# A nanobody against a bacterial SH3 domain-containing protein

A surface that mixes charged, polar and greasy groups poses a problem of compromise: a binder must cover the hydrocarbon without burying charges or hydrogen-bonding groups unpartnered. The site considered here, on an SH3 domain-containing protein from Hyphomicrobiales, is such a surface. Built largely of loops, it offers acids and bases, a tyrosine ring and a threonine-rich tail.

Target sequence: MRRSVAVLFGLGLGLAATGPARAGCDVRAWSKDRDPAGLNVRAAPGTGAAVVARLPPPRREGEETIAVEVHVVGSRDGWLEIDRAEFSGYDLPAKTVFGGRGWVSGRLIDVSVQDERVRAKPTTAAEVLDAPRERPLGGREILRLDRVLACEGRWFEIEGRFTDDAGAEARATRGWVTGLCGNQVTTCP

Starting nanobody (VHH): EVQLVESGGGLVQAGGSLRLSCAASGFTYKIIIMTWYRQAPGKEREWVAAISRSLSPKYADSVKGRFTISRDNSKNTVYLQMNSLKPEDTAVYYCNVNVQHELLEKYNYWGQGTQVTVSS

Predicted complex (target, then binder):
């Protein structure tokens, strides 16, 4: 009787274990590129990489100016990988304008940050490094993003500034933020 | 200086009603969208309702048919009429305004919140 077959099936199941997970993300954001030629989508990170598409420039829609919204799925070296871009506004149904894959500069991407606590790591358990201060005359500081450095899950690593409402009294900040709303009109659930 | 002042919160029995107000003042830029959010203790802040400058309302599924958002552009004031209140509506309710500063710069301003407590 051959009973060695059962041992081989057990070893096969052990080899199905996955290797280390790759970092990735699922974040919607929008272009803040004001170039009338549109936002370049590149084959790889870096300004030297070939342009594979241009996303439409901003346009007027009623009383607002809207920019293309992008779906960010990865990051490398301060560049963001996108797999889709759309135009949509408050009352404007979404229209796909890019369905491929490519890289955009993290300097040209913005998002509404609904939780402005800036953390050391992309997890809600991480230390809060920075947050908006209450101002003595009322109101609170506004987080302004200068650059998106990386993404993970539903988090962006950012460089930015806390300012007053006029953009004055800037103080630099860097770290991970979440509560990201890529809907330019802030209707995210 | 800019200000958002919420009012109208309080304690109410289940099935009751409350009307929240948020008056926006000091803004030199156009307020595009006015929104209500809420946050219950130990939970993430959640979107409740929004209204555009053209008075087009939107609602979260959990409040459709019970809550009505409205806006007075002459006063830069947004309202939330909350009917048929349930204990799960208990939260701090926050006013949010989306303002378009220059070209593509869009920022959100938050109020300090008003407590709504619905007792069973």

Residues are numbered sequentially along each chain, without antibody-specific numbering. All structures and binding outcomes are computer predictions, and none has been measured. Mutations are always in the nanobody, and each variant is made from and compared with the parent sequence, meaning the best design up to that point.

## 1. S56D/Y107K

Ser56 in CDR2 hydrogen-bonds to the target's Asp91 and, through its backbone, Tyr90. Tyr107 in CDR3 lies against target Ile142 and Arg144. Predicted binding after S56D/Y107K is about the same, so the parent stays. Asp56 keeps the backbone bond but faces the like charge of Asp91, while Lys107 bonds to the target's Leu143 backbone. New hydrogen bonds from nanobody Thr28 to target Asp165 may offset the losses.

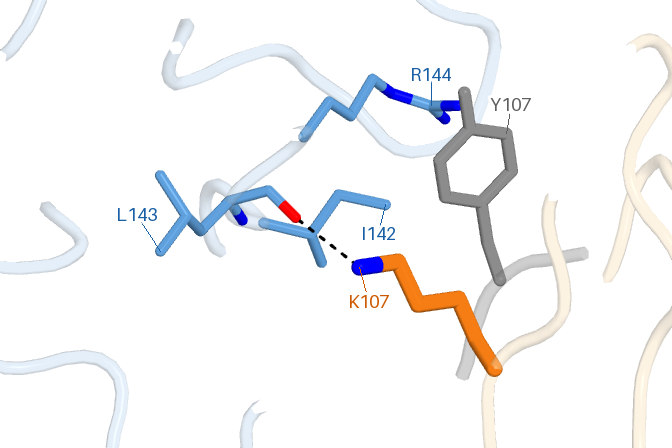
Y107K beside target Ile142, Leu143 and Arg144, with the old side chain gray, the new one orange and target residues blue. The close-ups each come from a single predicted structure, whose polar contacts are dashed; only those that persist from model to model count as bonds in the text.

## 2. I32S/Y107P

Ile32 in CDR1 grazes target Glu63 and Glu64, and Tyr107 covers target Ile142 and Arg144. Modelled with the target, this variant appears a far weaker binder. No reliable pose emerges. Since the variant with Lys107 holds its own, the missing ring is an unlikely sole cause; proline may distort CDR3, or serine may undersupport CDR1.

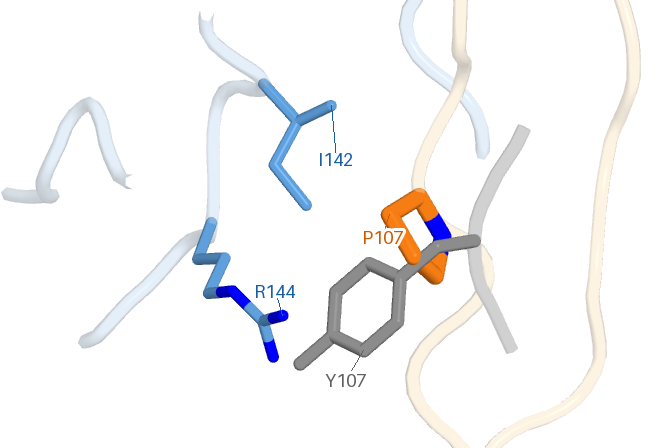
Y107P with target Ile142 and Arg144.

## 3. T35I/P57T/L104E/Y107R

Thr35 and Pro57 only brush target Thr186 and Tyr90, respectively. Leu104 nestles among target Lys32, Arg34, Pro58, Thr65 and Ala67, and Tyr107 meets Ile142 and Arg144. With these mutations, the parent is predicted to remain much the better binder. The complex cannot be modelled with confidence. One suspect is Glu104, which would put a charge where leucine enjoys hydrocarbon contact.

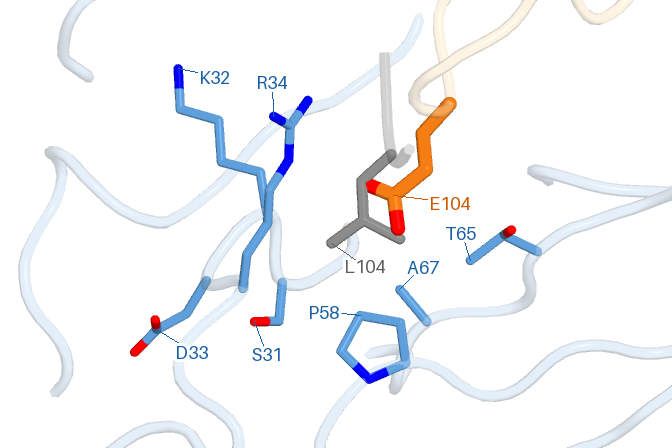
L104E among target Lys32, Arg34, Pro58, Thr65 and Ala67.

## 4. P57A/N98L/L103E/K106R

Pro57 skims target Tyr90. In CDR3, Asn98 hydrogen-bonds to target Thr186, Leu103 rests on Arg34, and Lys106 pairs with Glu64 while touching Thr65 and Gln184. The variant's predicted grip is far tighter than before, and it becomes the parent.

Leu98 packs against target Val185 and Thr186. Arg106 gives up the salt bridge but lies against Trp30 and Gln184, bonding to the backbones of Thr65 and Gln184. Glu103 moves to Thr65, and Ala57 stays peripheral. Leucine's nonpolar cover and arginine's broad, hydrogen-donating tip plausibly both help, though their shares cannot be separated.

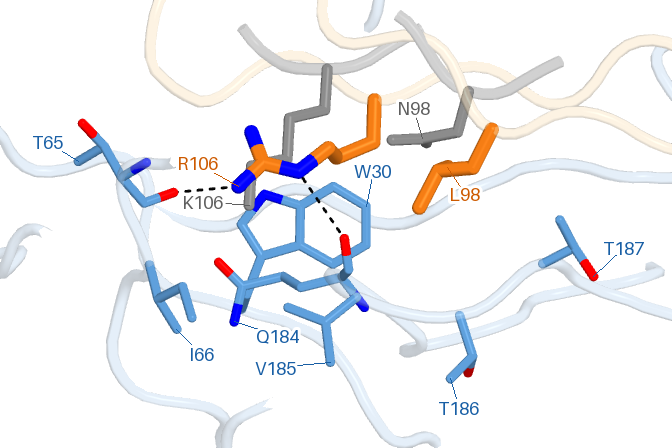
K106R and N98L with target Trp30, Thr65 and Gln184 to Thr187.

## 5. I32P/V97E

Ile32 lightly touches target Glu64, while Val97 in CDR3 has no lasting target contact. Computed binding after I32P/V97E is far weaker. No dependable pose is found. Because neither original residue makes much contact, the damage may be internal, with proline or a new charge disturbing the loop bases.

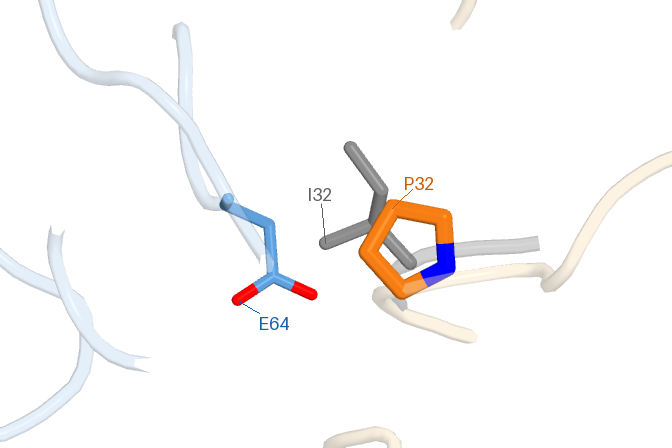
I32P near target Glu64, with the variant laid onto the earlier design's pose.

## 6. R53S/S56M

In CDR2, Arg53 forms a salt bridge with target Glu63, and Ser56 contacts Tyr90 and hydrogen-bonds to Asp91. In the model, this variant seems a weaker binder. Ser53 merely grazes Glu64, and Met56 lies against Tyr90 and Asp91 without the bond to the acid. The added packing apparently fails to repay the lost polar pairings.

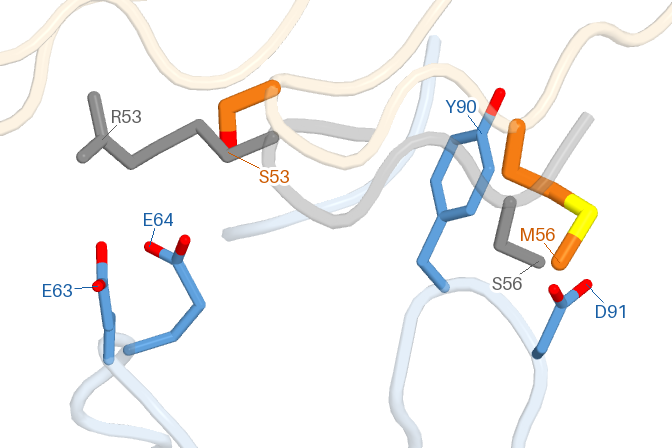
S56M and R53S with target Glu63, Glu64, Tyr90 and Asp91.

## 7. I33M/N96S

Ile33 in CDR1 sits against target Tyr90 and Thr186, and Asn96 in CDR3 scarcely reaches Thr187. With I33M/N96S, the parent is predicted to be outperformed, and both mutations are carried forward. Met33 keeps the same partners, while Ser96 settles against Thr187. A flexible methionine and a smaller neighbour may let the target's tail seat more closely.

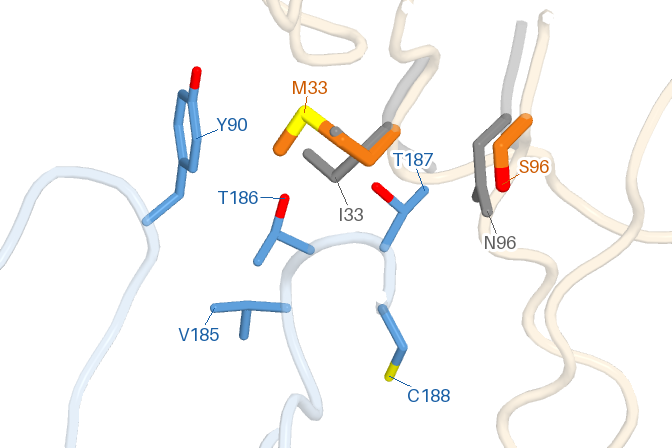
I33M and N96S with target Tyr90 and Val185 to Cys188.

## 8. R53F/K58L/S96T/L98A

Arg53 pairs with target Glu63, and Lys58 lies along Tyr90 and bonds to its backbone. Ser96 touches target Thr187, while Leu98 spans Val185 to Thr187. The modelled grip is far looser than before. Phe53 reaches Glu63 without a complementary charge, Leu58 loses contact, Thr96 hardly meets Thr187, and Ala98 retains only Thr187. The nanobody's Ala50 also loses its bond to Tyr90, so CDR2 and CDR3 probably both suffer.

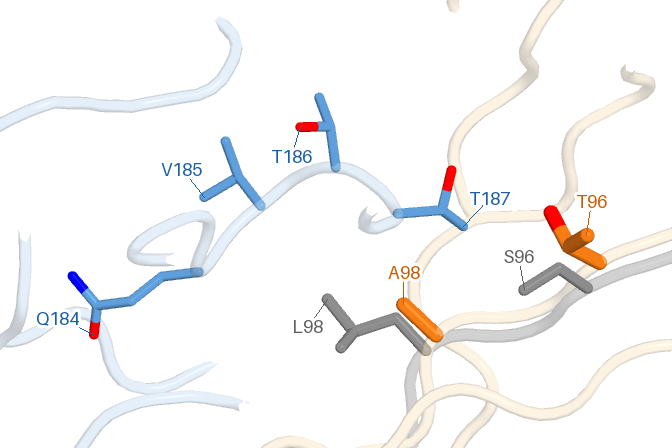
L98A and S96T with target Gln184 to Thr187.

## 9. Y29K/S96Q/Q100R/R106Y

Tyr29 grazes target Asp165 and Ala166, Ser96 touches Thr187, and Gln100 skims Glu64 and Thr65. Arg106 contacts target Trp30, Thr65 and Gln184. Binding after these mutations is predicted to be weaker.

Lys29 loses contact, but Gln96 bonds to the target's Cys188 backbone, Arg100 forms a salt bridge with Glu64, and Tyr106 hydrogen-bonds to that same acid. These gains may be outweighed by the loss of Arg106's backbone bonds and Trp30 packing.

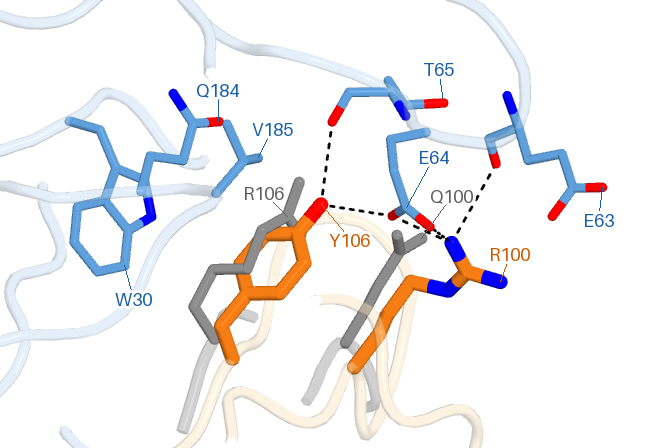
R106Y and Q100R with target Trp30, Glu63 to Thr65, Gln184 and Val185.

## 10. T35N/L98F

Thr35 hydrogen-bonds to target Thr187, and Leu98 covers Val185 to Thr187. The modelled variant appears a much weaker binder. Asn35 loses the bond, Phe98 turns toward target Ser112 and Gln184, and nanobody contacts with Cys188 and Pro189 lapse. The ring may be too bulky for leucine's place, so hydrophobicity alone seems insufficient.

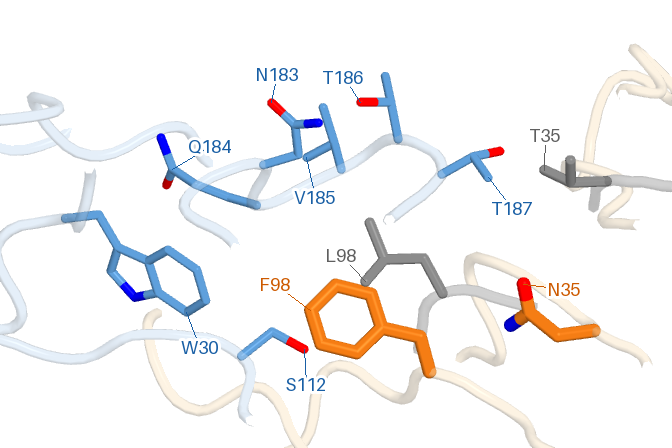
L98F and T35N with target Ser112 and Asn183 to Thr187.

## 11. I32L/V97L

Ile32 now rests on target Glu64, and Val97 just brushes Thr187. With I32L/V97L, the parent is expected to be surpassed as a binder, and the variant replaces it. The leucines make essentially the same contacts, which leaves the gain largely unexplained. Nanobody Val2 and Tyr109 engage target Asp165 more as His101 releases it, perhaps reflecting a small adjustment of the loops.

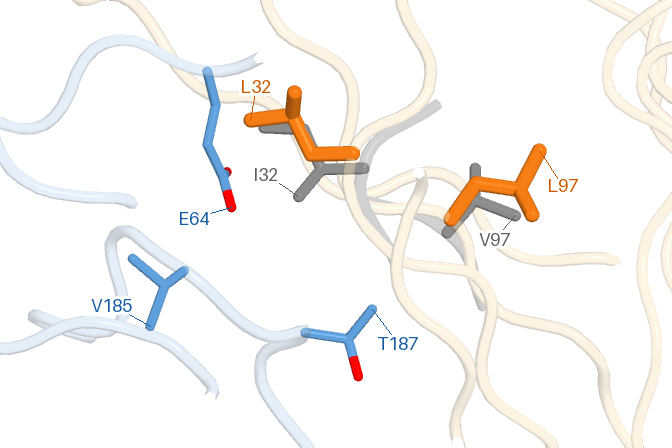
I32L and V97L with target Glu64, Val185 and Thr187.

## 12. K30H/L104V

Lys30 in CDR1 bonds to the backbone of target Glu63, though near the like-charged Arg60. Leu104 fills its niche and makes a backbone bond to target Trp30. The predicted grip is looser than before. His30 has no stable contact, and Val104 keeps the backbone bond but loses Arg34 and Thr65. Both replacements may simply be too short.

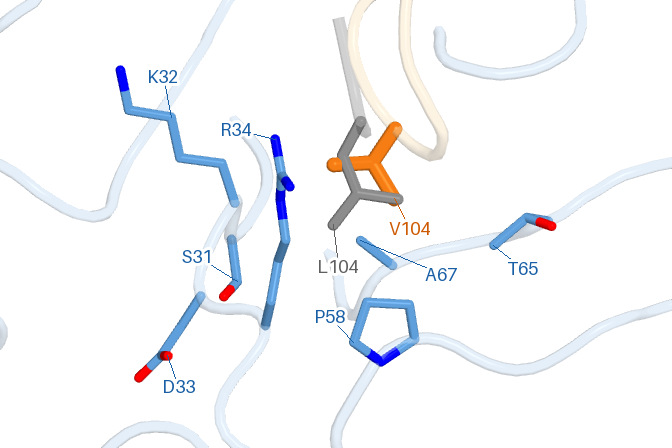
L104V among target Lys32, Arg34, Pro58, Thr65 and Ala67.

## 13. M33R/E105S

Met33 packs against target Tyr90 and Thr186, and Glu105 in CDR3 forms a salt bridge with Arg144. Predicted binding after M33R/E105S is far weaker. Arg33 keeps Tyr90, pairs with Glu64 and bonds to the Val185 backbone, but leaves Thr186. Ser105 only grazes target Asp110. The new ion pair probably cannot repay both the broken one and the burial of arginine.

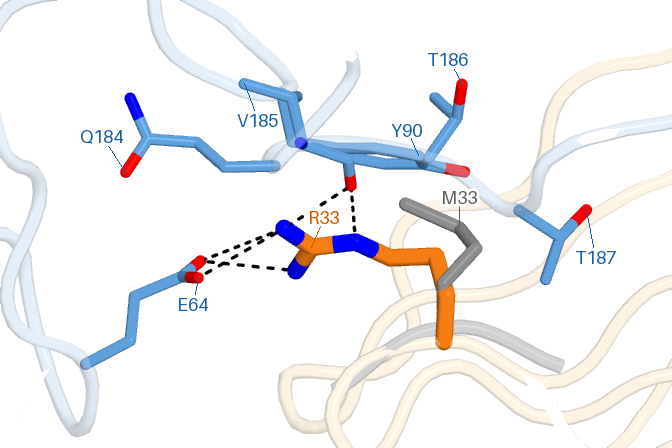
M33R with target Glu64, Tyr90 and Gln184 to Thr187.

## 14. S56W/H101W

Ser56 touches target Tyr90 and bonds to Asp91, while His101 in CDR3 hydrogen-bonds to Arg144. Modelled in the complex, this variant seems a weaker binder. Trp56 lies on Asp91 and Trp101 on Ile142 and Arg144, with neither hydrogen bond preserved. Nanobody Tyr109 also trades target Asp165 for Ile142. Aromatic bulk appears a poor substitute for these polar contacts.

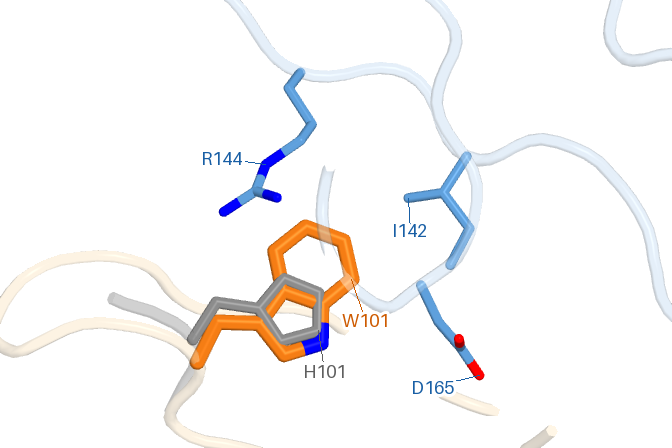
H101W with target Ile142, Arg144 and Asp165.

## 15. Y29R/L32Q/A57G/L97Q

Tyr29 rests on target Ala166 and Leu32 on Glu64, while Ala57 and Leu97 only skim Tyr90 and Thr187, respectively. Against this variant, the parent is predicted to bind far better. The pose shifts: Arg29 meets target Pro189, and Gln32 contacts Asn183, Thr186 and Thr187. Gly57 loses contact and Gln97 remains marginal. Polar residues at 32 and 97 may undermine the loop arrangement that supports the parent's pose.

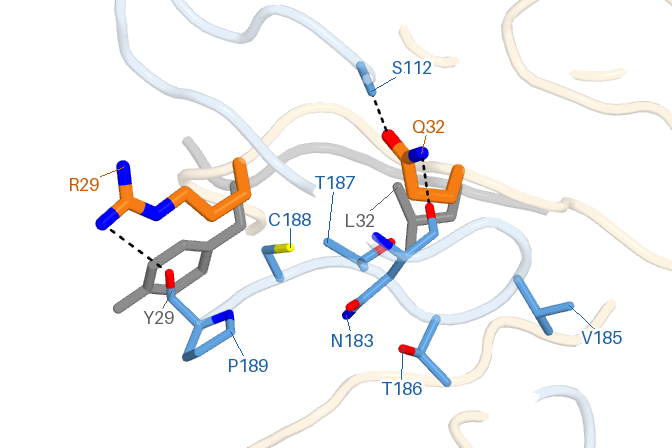
L32Q and Y29R with target Asn183 and Val185 to Pro189, the old binder laid onto the new pose.

## 16. L98R/L104I

Leu98 covers target Val185 to Thr187, and Leu104 sits among Lys32, Arg34, Pro58, Thr65 and Ala67. The computed grip is far looser than before. Arg98 bonds to target Ser112 and the tail's backbone but abandons leucine's packing. Ile104 loses Thr65, Ala67 and the Trp30 backbone bond. Shape seems to count here, since even leucine's isomer fits differently.

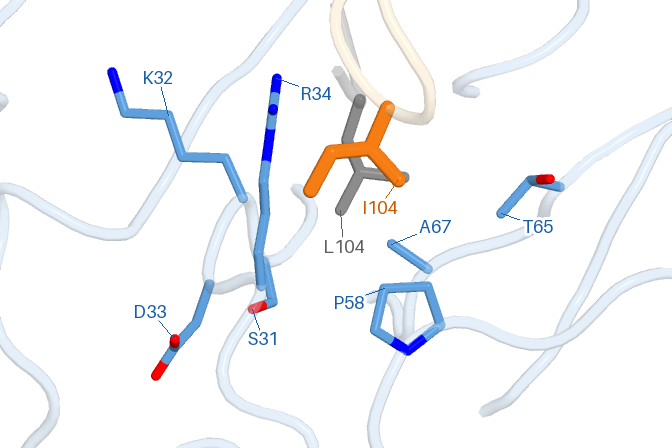
L104I among target Lys32, Arg34, Pro58, Thr65 and Ala67.

## 17. K58R/L104Q

Lys58 lies along target Tyr90 and bonds to its backbone, and Leu104 occupies the niche beside Pro58. Binding after K58R/L104Q is modelled as weaker. Arg58 preserves lysine's contacts and adds a salt bridge with target Asp91, whereas Gln104 loses Arg34 and Thr65. The polar, poorer-fitting glutamine is therefore the likelier cause.

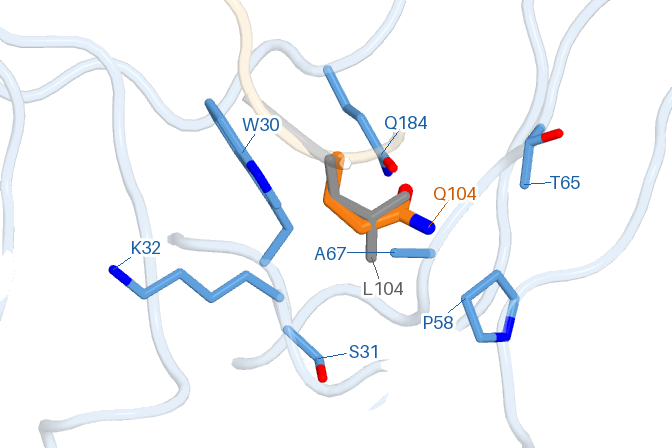
L104Q with target Trp30, Lys32, Pro58, Thr65 and Ala67.

## 18. S96P/L104G

Ser96 touches target Thr187, and Leu104 packs into the target's niche beside Lys32 and Pro58. In the model, this variant appears a far weaker binder. It yields no trustworthy pose. Glycine would leave the niche empty, and proline may distort the base of CDR3.

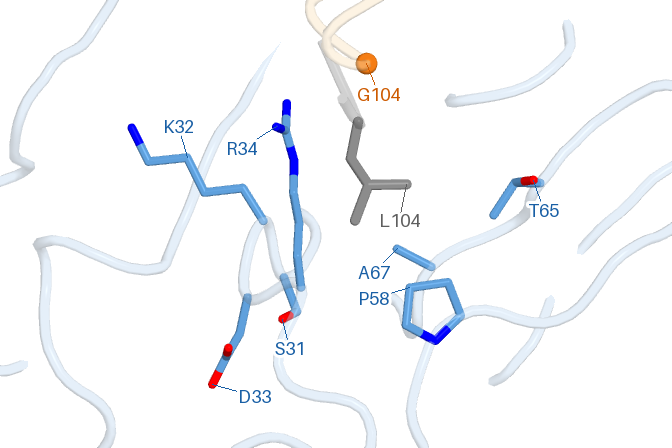
L104G among target Lys32, Arg34, Pro58, Thr65 and Ala67.

## What the target asks of a binder

The best design is variant 11, which carries I32L/I33M/P57A/N96S/V97L/N98L/L103E/K106R. It is predicted to bind far better than the starting nanobody, with a confidently modelled interface.

Final sequence: EVQLVESGGGLVQAGGSLRLSCAASGFTYKILMMTWYRQAPGKEREWVAAISRSLSAKYADSVKGRFTISRDNSKNTVYLQMNSLKPEDTAVYYCSLLVQHEELERYNYWGQGTQVTVSS

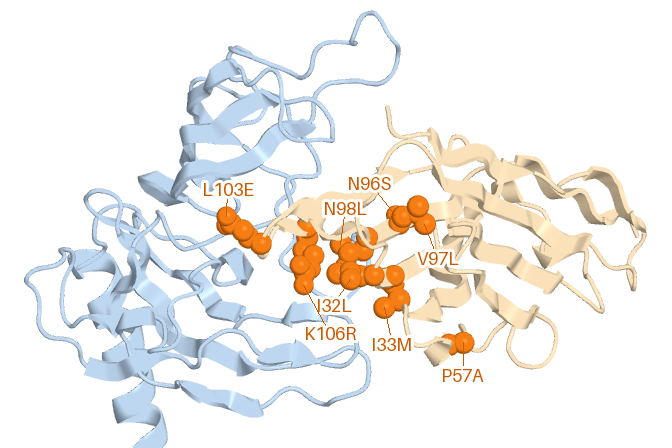
The final complex, with the target pale blue, the binder pale orange and side chains that differ from the start as orange spheres.

Every variant combines mutations, so preferences at single positions remain inferences. The predictions favor fitted nonpolar side chains at the centre of the interface: Leu104 in the niche beside target Pro58, Leu98 over Val185 to Thr187, and Met33 against Tyr90 and Thr186. Small hydroxyl-bearing residues, Thr35 and Ser96, suit target Thr187, while leucines at 32 and 97 may support the loops.

Around this core, the predictions favor specific polar partners: Arg106 for the target's Thr65 and Gln184 backbones, Arg53 for Glu63, and His101 and Glu105 for Arg144. Lys58 and Ser56 complement target Tyr90 and Asp91, although position 56, like 107, shows some tolerance.

They disfavor proline at 32, 96 or 107, polar residues at 32 or 97, tryptophan at 56 or 101, and every tested replacement of Leu98 or Leu104. Above all, they disfavor buying new hydrogen bonds or salt bridges at the expense of well-fitted packing.